# Reshaping a nanobody against a Bacillus MmcQ/YjbR protein

The target was an MmcQ/YjbR family DNA-binding protein from Bacillus.

Target sequence: MNLVGKYSWLVDSIHSYKGAVCEWKAEWEADRFLIANKMFGMLGHNKEGEEIITLKCRPDQNEEYQNMYSHITPGYYMNKTHWISIQLEHSDAPKEFILSCLKDSYDLVYKALPKKVKIEIEKYPVNDE

Starting nanobody, numbered sequentially along the chain: QVQLVESGGGLVQAGGSLRLSCAVSGRNFGAYSIGWFRQAPGKEREFVAGIEGFLGNTYVADSAKGRFTISRDNAKNSVYLQMDSLKPEDTALYYCAADAGWTGGTGTSTSEYSYWGQGTQVTVSS

Nothing here was measured in an experiment; all structures and binding effects are computational predictions.

## 1. N28L and G101A

We began with N28L in CDR1 and G101A in CDR3, and the modelled interaction got stronger. N28 had hydrogen-bonded to the target's A20 backbone. Leucine gave that up, still lay against target G19 and V21, and reached Y124, while the binder's R27 picked up a bond to A20. A101 only grazed target R32, L34 and N37. Added nonpolar contact may have helped, but we could not credit either swap alone. The pair became the current lead.

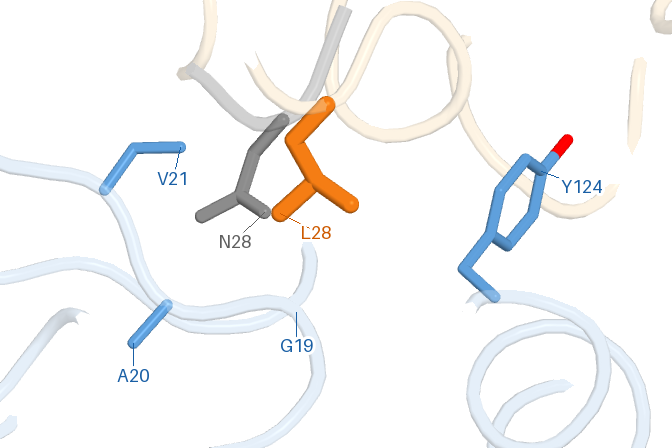
N28L beside target G19, A20, V21 and Y124, with the old side chain gray, the new one orange and target residues blue. Only one of the repeated predictions is pictured each time, with dashes for its possible hydrogen bonds; the text goes by what most predictions agree on, which may be fewer bonds.

## 2. A101Y

Next came A101Y, which was predicted to be harmless. The ring rested against target R32, L34 and N37, which alanine had merely brushed. There was apparently room, but filling it brought no gain, so alanine stayed.

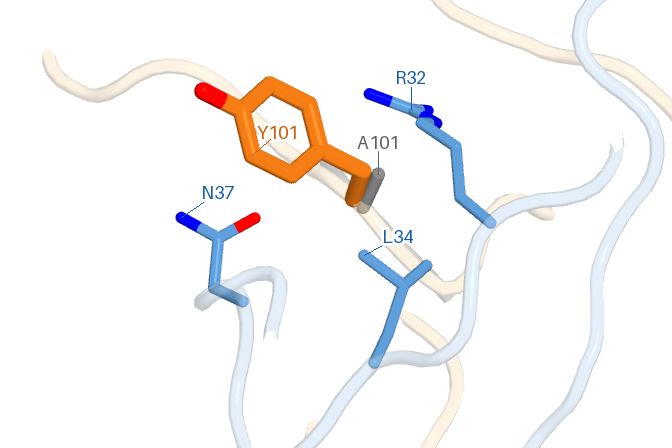
A101Y with target R32, L34 and N37.

## 3. G30D and F54W

This design combined G30D in CDR1 with F54W in CDR2, and was predicted to be severely damaging. G30 had skimmed target Y124, while F54 had nestled among A36, E120, I121 and Y124. The variant had no reliable bound arrangement, so either the new charge or the larger ring could have been responsible. Both were dropped.

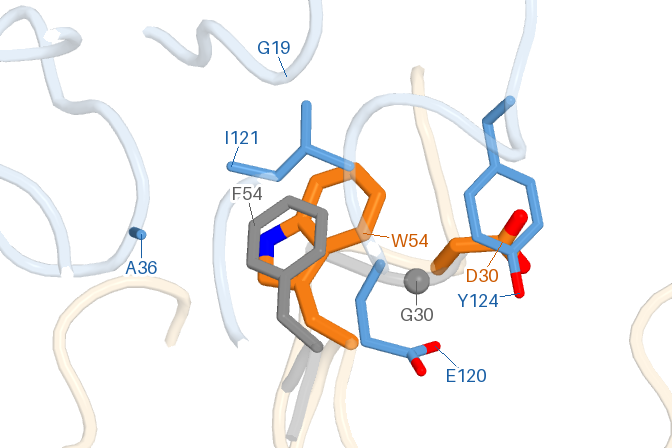
F54W and G30D with target G19, A36, E120, I121 and Y124.

## 4. F54N

With F54N alone, the modelled interaction got much weaker. Again no trustworthy complex emerged. A small polar amide probably could not replace the phenyl ring's nonpolar contact with target A36 and I121. We kept phenylalanine.

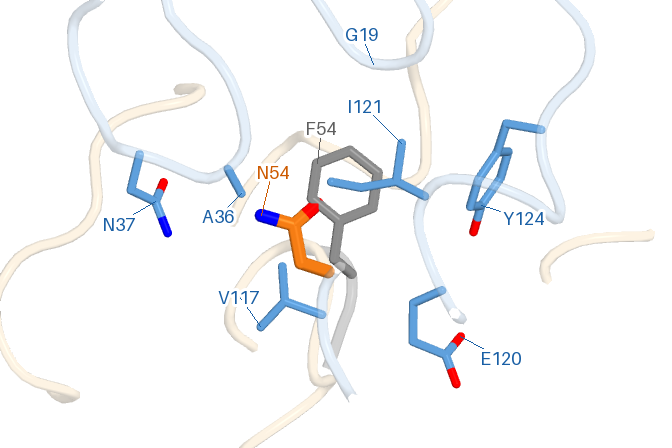
F54N, laid onto the earlier design's pose, with target G19, A36, N37, V117, E120, I121 and Y124.

## 5. G30I

The swap G30I was predicted to be helpful. Isoleucine leaned on the target's Y124 ring, which glycine had scarcely reached, a plausible hydrophobic gain. In CDR3, D99 formed a salt bridge with target R32, and A101 settled against target L34 and N37, though T103 lost touch with N37. This became the current lead.

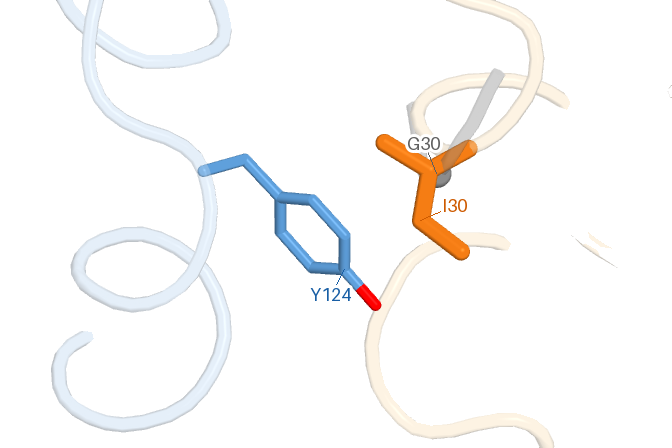
G30I beside target Y124.

## 6. D99R

Reversing a CDR3 charge with D99R was predicted to be very harmful. Aspartate had paired with target R32; arginine left no dependable binding geometry. A long, positive side chain may have crowded or repelled R32, and the swap was discarded.

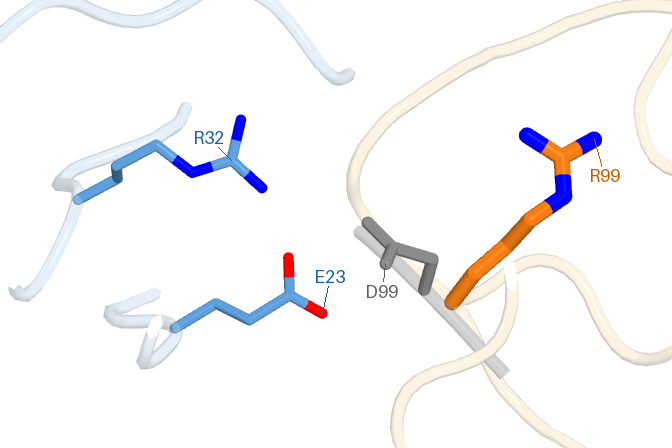
D99R with target E23 and R32.

## 7. A100Y

One position along, A100Y made the modelled interaction far weaker. Alanine's backbone had hydrogen-bonded to that of target N37. Tyrosine could not be placed with confidence, perhaps because such a close approach left little space for a ring. Alanine remained.

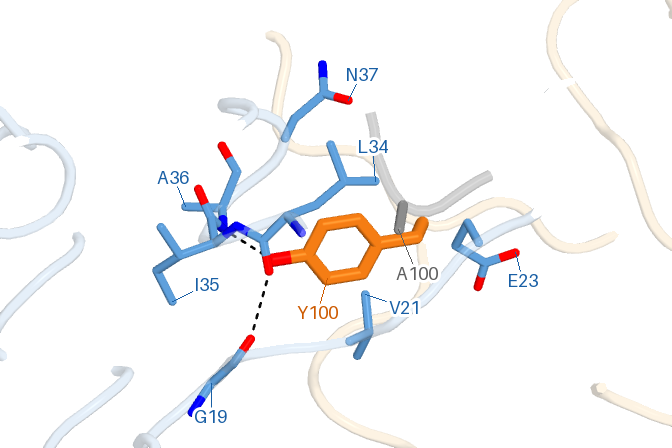
A100Y among target G19, V21, E23, L34, I35, A36 and N37.

## 8. S114D

Later in CDR3, S114D was predicted to be harmful. Serine had lightly touched target W24, K25 and R32. Despite those two positive neighbours, aspartate found no lasting partner, although the binder's A100 gained contact with target E23. Repulsion from E23 was one possible explanation. Serine stayed.

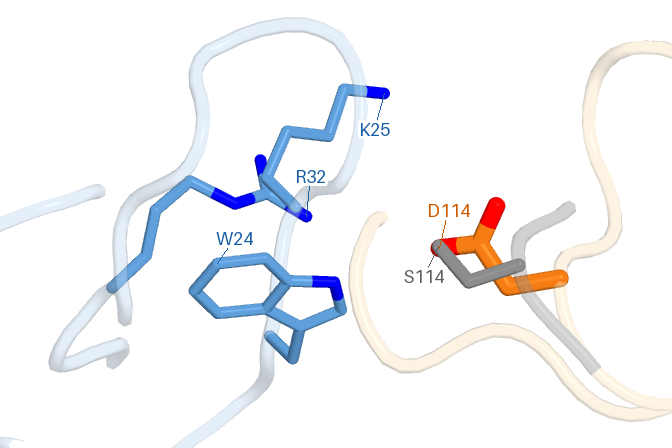
S114D near target W24, K25 and R32.

## 9. D99S

We returned to position 99 with D99S, and it was predicted to be highly advantageous. Serine traded the salt bridge with target R32 for a hydrogen bond to E23, on a target strand. The binder's S114 also bonded to E23 and lay against it, and A100 met target L34. With both acidic E23 and basic R32 nearby, a small neutral hydroxyl seemed to suit this spot better than either charge. D99S joined the current lead.

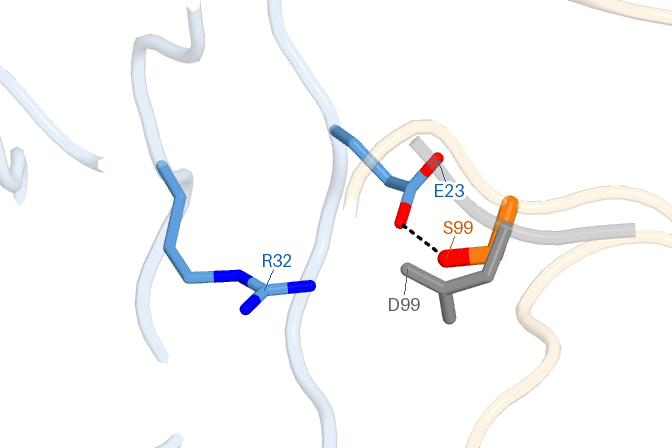
D99S with target E23 and R32.

## 10. L28N and F54Y

Together, L28N and F54Y were predicted to be strongly damaging. The restored asparagine bonded to the target's A20 backbone and kept V21, but lost G19, and the binder's R27 lost its own bond to A20. Tyrosine held target A36, E120 and I121, yet also let go of G19. Added polarity may have been costly at either site. Neither swap was kept.

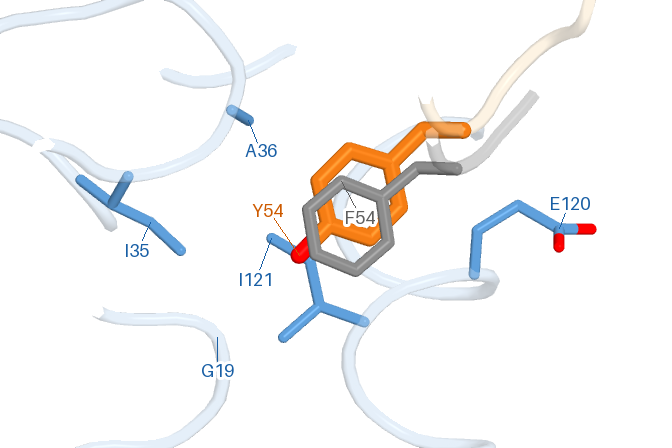
F54Y with target G19, I35, A36, E120 and I121.

## 11. A100H

Under A100H, the modelled interaction got considerably weaker. Histidine kept the backbone bond to target E23, added another hydrogen bond there, and pressed against V21 and E23. But alanine's contact with target L34 and its backbone bond to N37 disappeared, and the binder's Y32 came off V21. As with tyrosine, bulk was the likely problem, and we retained alanine.

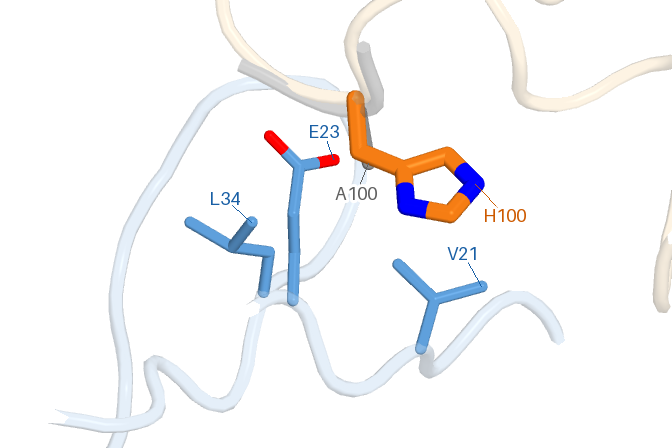
A100H with target V21, E23 and L34.

## 12. L55I

In CDR2, L55I was predicted to be tolerated. Both isomers rested on K116 and V117 of a target helix, consistent with their similar size and hydrophobicity. The binder's F54 gained contact with target Y124 without a net benefit, so leucine stayed.

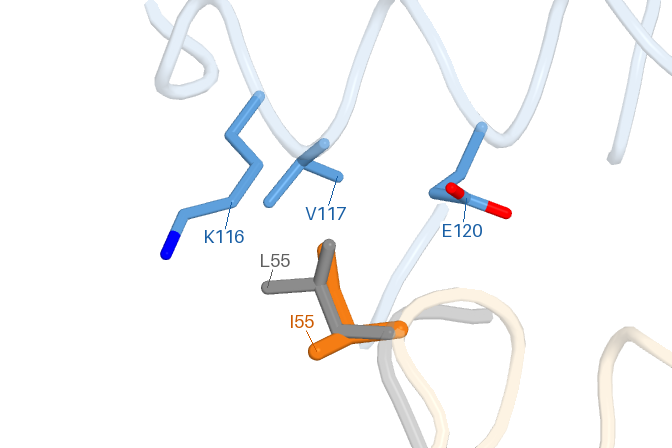
L55I against target K116, V117 and E120.

## 13. A31G

Removing a CDR1 methyl group with A31G was predicted to be very harmful. Alanine had only brushed target G19 and V21, and glycine made no stable contact. The binder's A100 gained contact with target E23 but lost its backbone bond to N37. So small a direct contact hardly explained the result; a more flexible loop might have contributed. The swap was set aside.

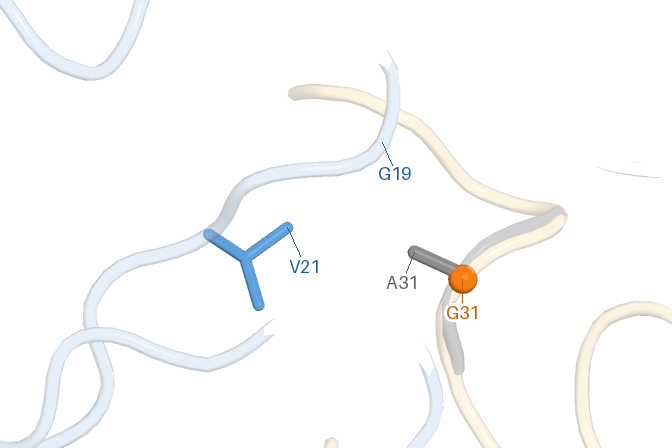
A31G near target G19 and V21.

## 14. A31K and L55F

Pairing A31K with L55F left the modelled interaction much weaker. No credible complex remained to inspect. Lysine might have crowded target G19 and V21, or phenylalanine might have fitted poorly where leucine met K116 and V117. We carried neither forward.

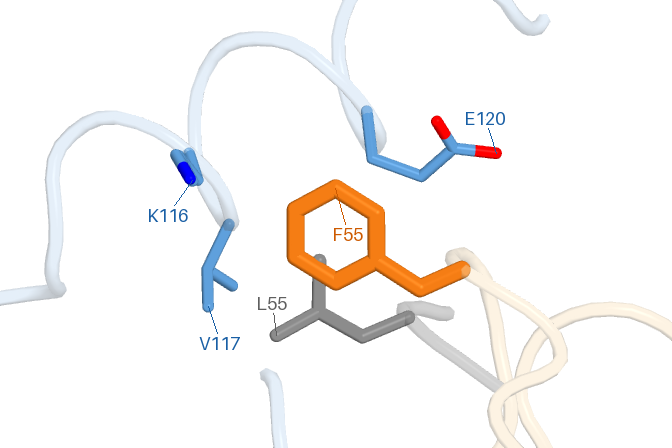
L55F with target K116, V117 and E120.

## 15. Y113L

The CDR3 swap Y113L was predicted to be advantageous. Neither side chain consistently touched the target, so the effect was presumably indirect. The binder's R27 gained a bond to the target's H15 backbone, and F54 met target Y124. Meanwhile, binder N74 lost its bond to Y124, and A101 and W102 lost contacts with target N37. These mixed changes offered no clear explanation, but the design became the current lead.

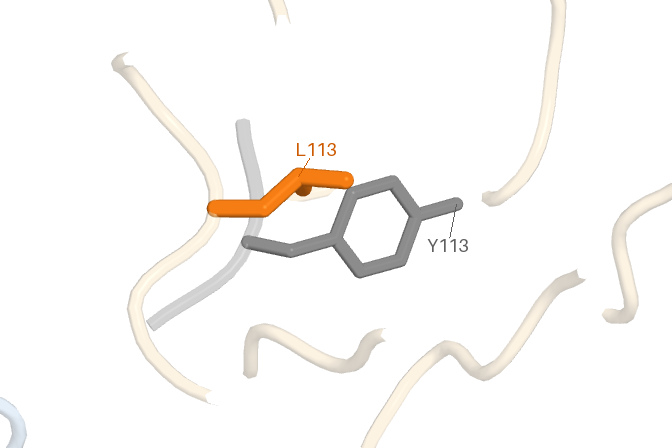
Y113L, with no target residue close enough to be drawn.

## 16. Y32F

Taking away a CDR1 hydroxyl with Y32F was predicted to be harmless. Either ring covered target V21, suggesting that the hydroxyl mattered little. With nothing gained, tyrosine stayed.

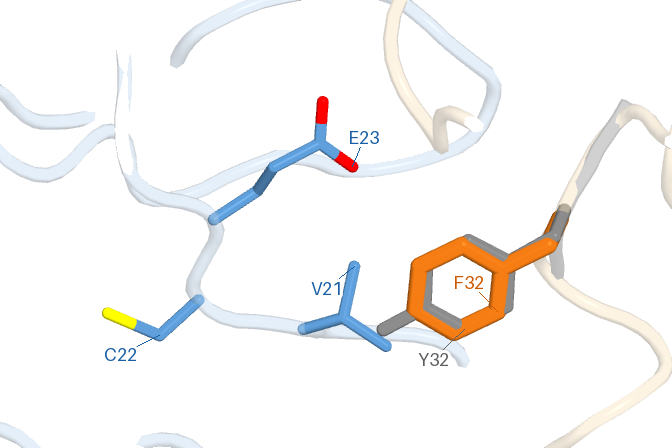
Y32F with target V21, C22 and E23.

## 17. I30W

With I30W, the modelled interaction was essentially unchanged. Tryptophan kept isoleucine's contact with target Y124 and extended to P125 and D128. The binder's R27 bonded to target N127 and the V126 backbone, and L28 touched N127. These residues near the target's C-terminus may have been too mobile to add much, and we kept isoleucine.

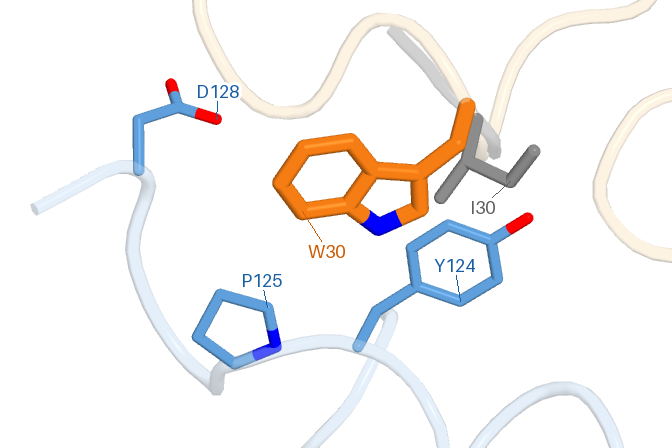
I30W with target Y124, P125 and D128.

## What the predictions favored

The best overall was design 15, carrying N28L, G30I, D99S, G101A and Y113L. Its interface was modelled with confidence, and its predicted interaction was far stronger than the starting nanobody's.

Final sequence: QVQLVESGGGLVQAGGSLRLSCAVSGRLFIAYSIGWFRQAPGKEREFVAGIEGFLGNTYVADSAKGRFTISRDNAKNSVYLQMDSLKPEDTALYYCAASAAWTGGTGTSTSELSYWGQGTQVTVSS

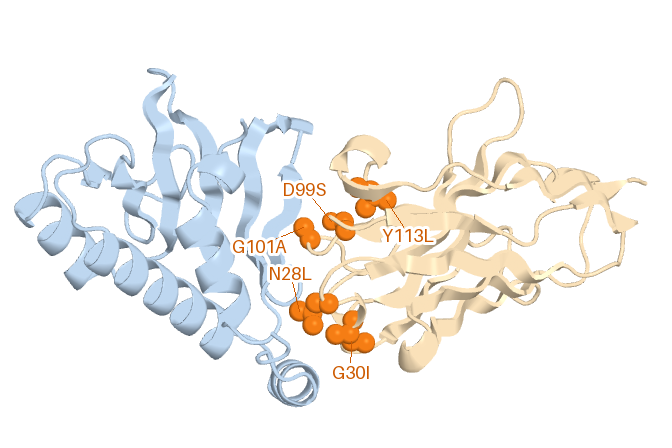
The whole final complex, with the target pale blue, the binder pale orange and the side chains that differ from the start as orange spheres.

In CDR1, the predictions favored nonpolar cover: leucine at 28 on target G19 and V21, isoleucine or tryptophan at 30 on Y124, and an aromatic ring at 32 on V21. The binder's R27 bonded to the target backbone at H15 and A20. In CDR2, they favored phenylalanine at 54, between the target's loops and the helix bearing E120 and I121, with leucine or isoleucine at 55 on K116 and V117.

In CDR3, they favored small, neutral side chains around target E23: serines at 99 and 114 for hydrogen bonding, and alanine at 100, whose backbone bonded to target E23 and N37. The binder's Y115 also rested on E23. Position 101 accepted alanine or tyrosine, and leucine was preferred to tyrosine at 113 despite making no steady contact.

The choices to avoid, by these predictions, were a charge at 99, aspartate at 114, a ring at 100, glycine at 31 and asparagine at 54. Extra contacts alone did not guarantee a stronger modelled interaction.